Side-chain swaps in a minibinder against an EVE domain protein

The target is an EVE domain-containing protein from a SAR202 cluster bacterium.

Target sequence: MLSITEENFNVTRTQGFKVQGFGLRQRRKTDRMVKGDRLLYYVKGLRVFPVAATIISTVFEDEKPLWVSTQLNEQYKYRVRTRAELILRPDQYLQANQIGPRMDYVRRWPPEMWHHAFWEELHLLPRKDFELIEDEMRKVLRGQGPTQVVPVPTVVQASDFNEAMLQGSDTAT

Starting binder sequence: MSESEREREKEVLQMKYEAMFLRLSYRQLSAIWANILNVVKNAPGISEEDRKELLKIMDELMDILDDIDEIIDEIEEEIAEA

All structures and binding outcomes here come from computational prediction, and none has been measured.

1. Should I expect the binder swaps L37→Y/N38→D to leave binding intact, or change it? Prediction: change it, for the better. Binder L37 only grazes target L24 and N73, whereas tyrosine rests against both. Binder D38 keeps the contact with target L72 and adds hydrogen bonds to N73 and the backbone of both residues. A larger ring and a good hydrogen-bond acceptor plausibly suit this loop region, though neither is tested alone. This design becomes the template, the running best on which further swaps are made.

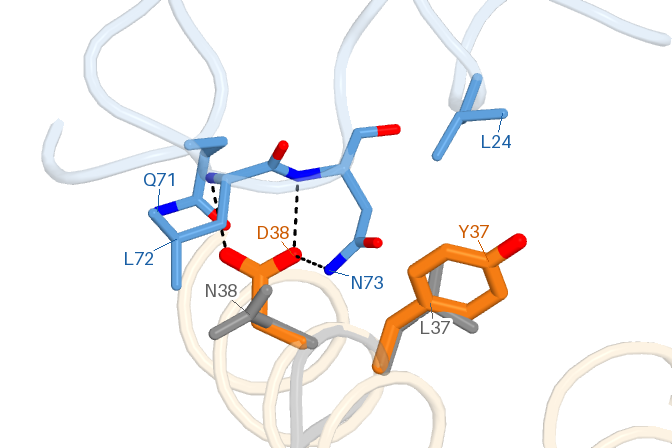
L37→Y/N38→D near target L24, Q71, L72 and N73, with the old binder overlaid on the new pose, old side chains gray, new ones orange and target residues blue. These views use one predicted model apiece and draw its polar contacts as dashes; the description keeps to bonds found in a majority of the models.

2. Is the Y17→L/D59→Y variant predicted to be the better binder? Prediction: no, worse. Binder Y17 lies against target P110 and hydrogen-bonds to E112, while leucine holds neither contact. Binder D59 forms a salt bridge with target R27, which the uncharged tyrosine merely brushes. Either loss could explain the decline, and the template stays.

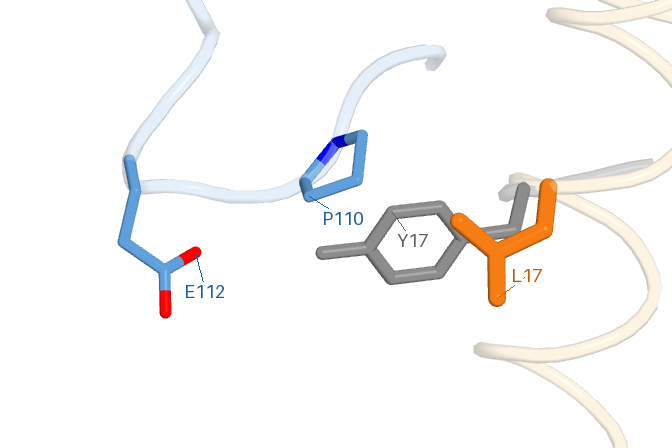
Y17→L beside target P110 and E112.

3. Statement: L24→F/R27→W/A34→L would impair recognition of the target. True? Prediction: not true; recognition improves. Binder position 24 moves from target L166 to W109. At binder position 27, tryptophan replaces arginine's salt bridge to target E120 with a hydrogen bond, keeps W119, leaves Q167 and adds W109 and H116. Binder L34 extends alanine's contact with target Q71 to L24 and R25. Binder R23 also regains a salt bridge to target E120 lost in trial 1. Fuller nonpolar coverage, especially of the target's rings, probably helps. All three swaps enter the template.

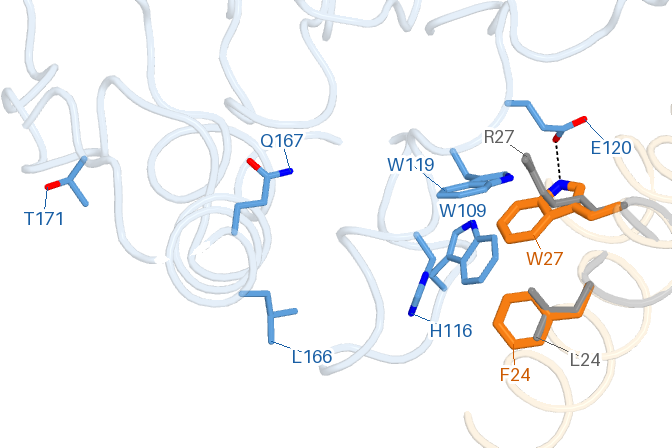
L24→F/R27→W with target W109, H116, W119, E120, L166 and Q167.

4. Should I expect L13→M/R23→L/F24→W to preserve binding, or change it? Prediction: change it, for the worse. Binder M13 adds target P111 to the existing P110 contact. However, leucine at binder position 23 cannot keep arginine's salt bridge to target E120, and W24 trades target W109 for M113. Binder W27 also loses its hydrogen bond to target E120. These losses seem to outweigh the gain, and the swaps are dropped.

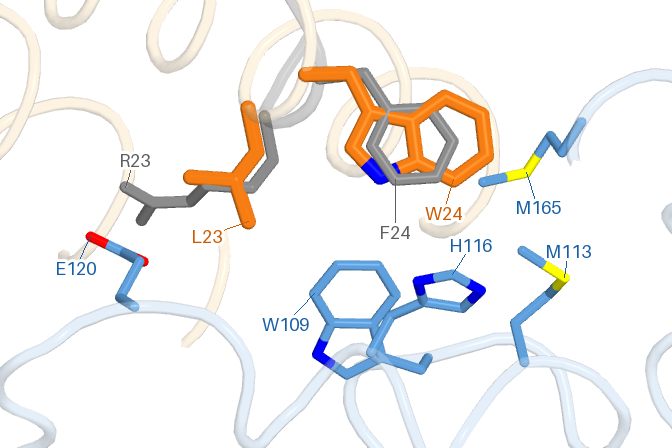
R23→L/F24→W near target W109, M113, H116 and E120.

5. Is K16→D/N42→L predicted to bind better than the template? Prediction: no, far worse. Binder K16 hydrogen-bonds to the backbone of target R107 and runs along R108, W109 and P110. The short aspartate touches only R108. Binder L42 exchanges asparagine's hydrogen bond to target N73 for packing against L72 and N73. Losing lysine's reach and donor group may be costly, although the two swaps are not separated. The template stands.

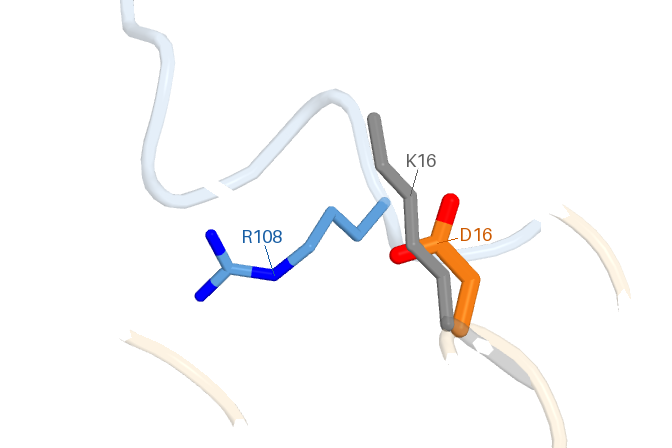
K16→D beside target R108, with the old binder overlaid on the new pose.

6. Statement: Y37→W/D63→G/E70→D would impair recognition. True? Prediction: true; recognition is impaired. Binder W37 keeps target L24 but loses tyrosine's contact with N73. Glycine at binder position 63 retains a backbone hydrogen bond to target R28 but gives up the salt bridges to R27 and R28, and glycine also tends to destabilize helices. Binder D70 preserves glutamate's bridges to target R28 and R32, so the other swaps are likelier causes. None is kept.

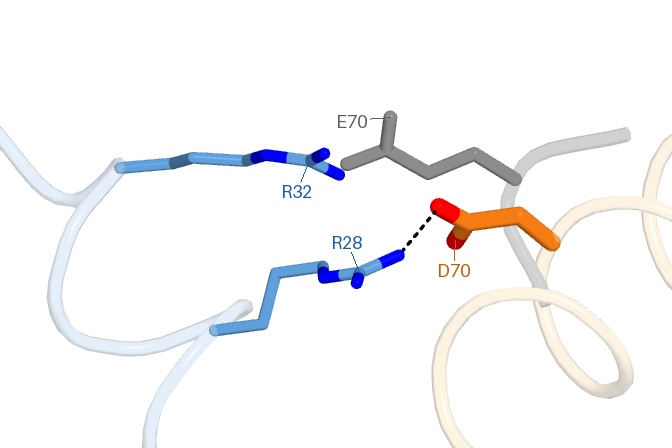
E70→D facing target R28 and R32.

7. Should I expect M20→I/L65→F/E76→R to leave binding intact, or change it? Prediction: change it, for the worse. Binder I20 meets the same target residues as methionine: W109, P110 and M113. Binder F65 scarcely reaches target R25, which leucine lies against. Reversing the charge at binder position 76 removes a salt bridge to target R108, though the new arginine hydrogen-bonds to that residue's backbone and touches W109. Binder K16 also loses its packing along this stretch, which may contribute. The template is unchanged.

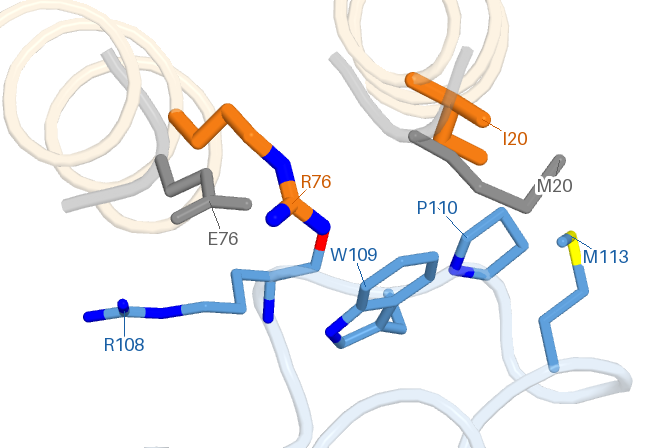
M20→I/E76→R with target R108, W109, P110 and M113.

8. Is F24→I/W27→D predicted to be the better binder? Prediction: no, worse. Binder I24 loses target W109 and only skims H116. Binder D27 gives up tryptophan's contacts with target W109, H116 and W119, and puts a negative charge beside E120. Lost ring packing and charge repulsion are both plausible causes, so the template keeps its aromatic pair.

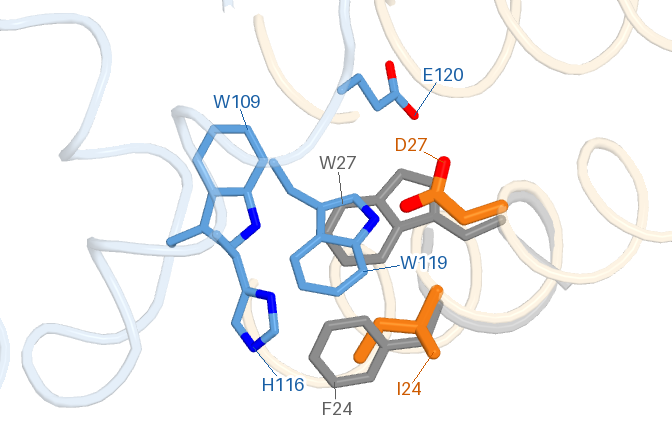
F24→I/W27→D near target W109, H116, W119 and E120.

9. Statement: F24→D/E70→D/A80→K would impair recognition. True? Prediction: true; it suffers. Binder D24 abandons target W109, and binder W27 loses that contact too. Binder D70 again keeps the bridges to target R28 and R32. Binder K80 retains alanine's contacts and gains a salt bridge to target D104, but sits near the like charge of R108. Uncovering target W109 may be the main cost. The swaps are discarded.

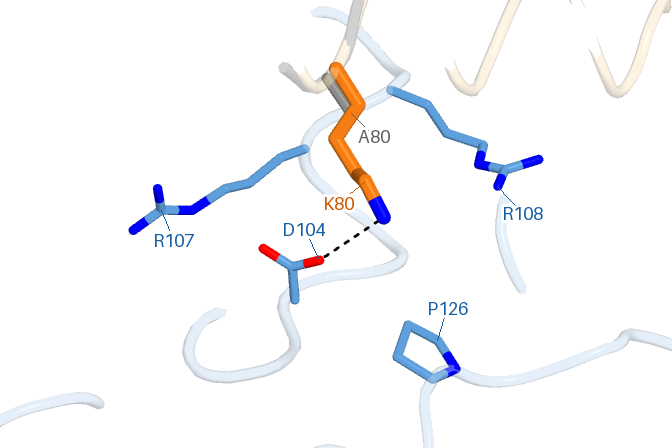
A80→K among target D104, R107 and R108.

10. Should I expect F24→M/L65→M to preserve binding, or change it? Prediction: change it, greatly for the worse. In the template, binder F24 sits against target W109 and binder L65 against target R25. The variant yields no reliable bound arrangement, so contacts cannot explain why these chemically mild swaps fare so badly. The template stays.

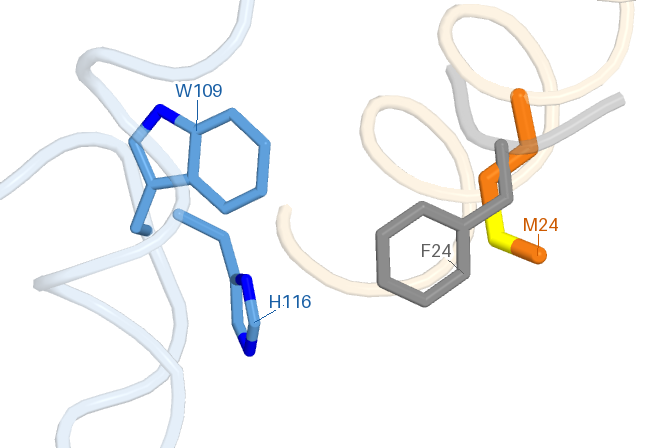
F24→M with target W109 and H116.

11. Is W33→E/D59→Y/L65→Y predicted to bind better? Prediction: no, far worse. Binder W33 covers target L24 and R25, whereas glutamate offers only a salt bridge to R25. Binder Y59 again loses the bridge to target R27, while binder Y65 maintains leucine's contact with target R25. The new charge pair apparently cannot make up for the combined losses, and nothing carries forward.

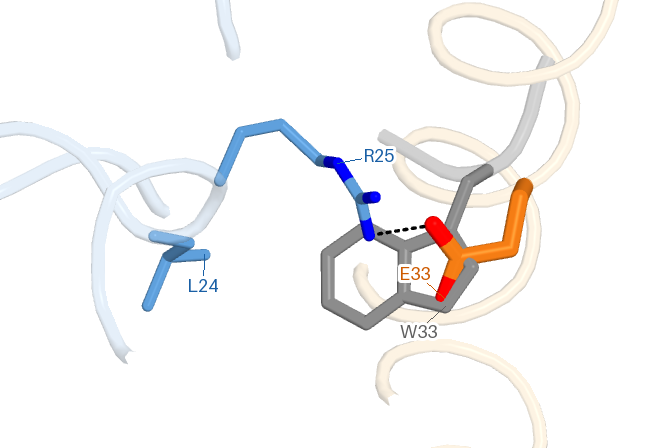
W33→E beside target L24 and R25.

12. Statement: Y17→M/S30→P would impair recognition. True? Prediction: true, and severely. Binder M17 still touches target P110 but lacks tyrosine's hydrogen bond to E112. Binder P30 loses serine's hydrogen bond to target R25. Proline may also distort the first helix, which would fit binder R23 and W27 both losing interactions with target E120. The template is retained.

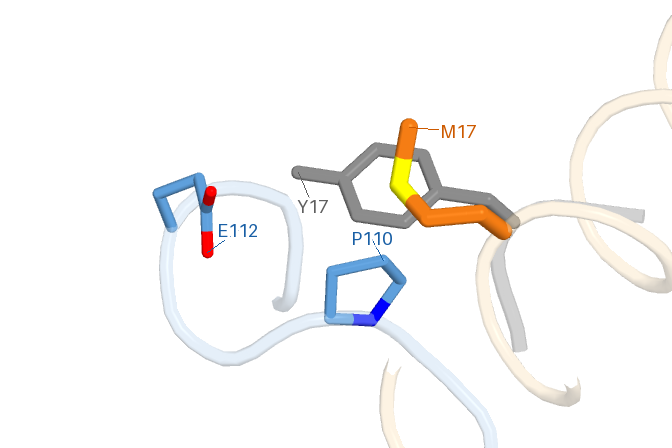
Y17→M near target P110 and E112.

13. Should I expect K16→E/R23→I to leave binding intact, or change it? Prediction: change it, much for the worse. Binder E16 gains a salt bridge to target R108 but forfeits lysine's interactions with R107, W109 and P110. Binder I23 keeps target W109 and loses the bridge to E120. Binder L13 and Y17 also leave target P110. Together with trial 5, this suggests that lysine's fit matters more than offering the target's arginines an opposite charge. Both swaps are dropped.

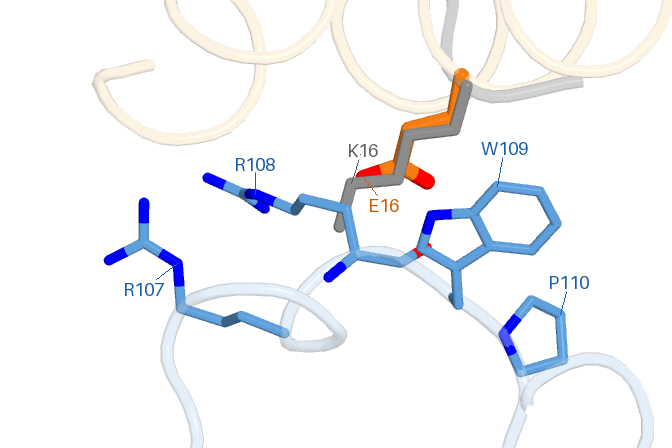
K16→E with target R107, R108, W109 and P110.

14. Is L13→Q/Y17→A/D66→E predicted to be the better binder? Prediction: no, worse. Binder Q13 and A17 both lose target P110, and the hydrogen bond to E112 disappears. Binder E66 keeps aspartate's bridge to target R28 but switches its other partner from R25 to R27. With binder K16 losing its packing as well, a looser hold around target P110 is the likelier explanation. The template stands.

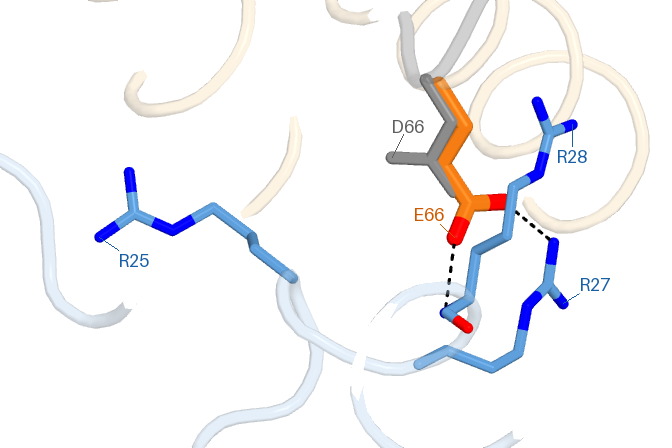
D66→E among target R25, R27 and R28.

15. Statement: M20→W/D38→Q would impair recognition. True? Prediction: true; recognition declines. Binder W20 keeps target W109 and reaches H116, but leaves P110 and M113. Its bulk may disturb its neighbors, since binder R23 loses target E120 and binder F24 loses target W109. Binder Q38 holds target L72 but lacks aspartate's hydrogen bonds to N73. Neither swap is kept.

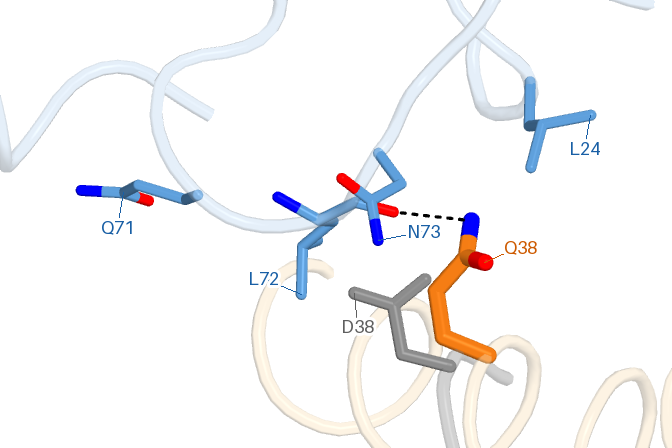
D38→Q near target L24, Q71, L72 and N73.

The best design comes from trial 3 and carries L24→F/R27→W/A34→L/L37→Y/N38→D. It is predicted to bind far better than the starting design, with a confidently modelled interface.

Final binder sequence: MSESEREREKEVLQMKYEAMFLRFSYWQLSAIWLNIYDVVKNAPGISEEDRKELLKIMDELMDILDDIDEIIDEIEEEIAEA

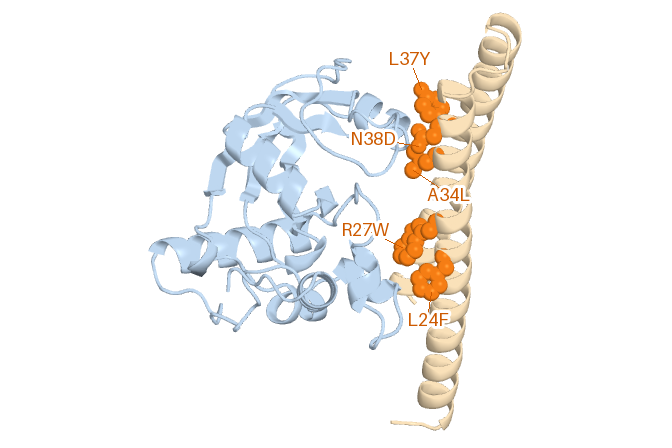
The final complex, with the target pale blue, the binder pale orange and side chains that differ from the start as orange spheres.

Because swaps always come in groups, the preferences at individual positions are inferences. On the binder's first helix, the predictions favor aromatic F24 and W27 with flexible M20 around target W109, and positive R23 opposite target E120. Binder L13, K16 and Y17 enclose target P110, with the lysine and tyrosine also donating hydrogen bonds. Further along, the predictions favor bulky binder W33, L34 and Y37 over target L24 and its surroundings, and short, acidic D38 at target L72 and N73.

On the second helix, they favor acids at binder positions 59, 63, 66, 70 and 76, facing target R25, R27, R28, R32 and R108, along with leucine at binder position 65. They disfavor acids at binder positions 16, 24 and 27, proline or glycine within the helices, and giving up broad packing for a lone salt bridge.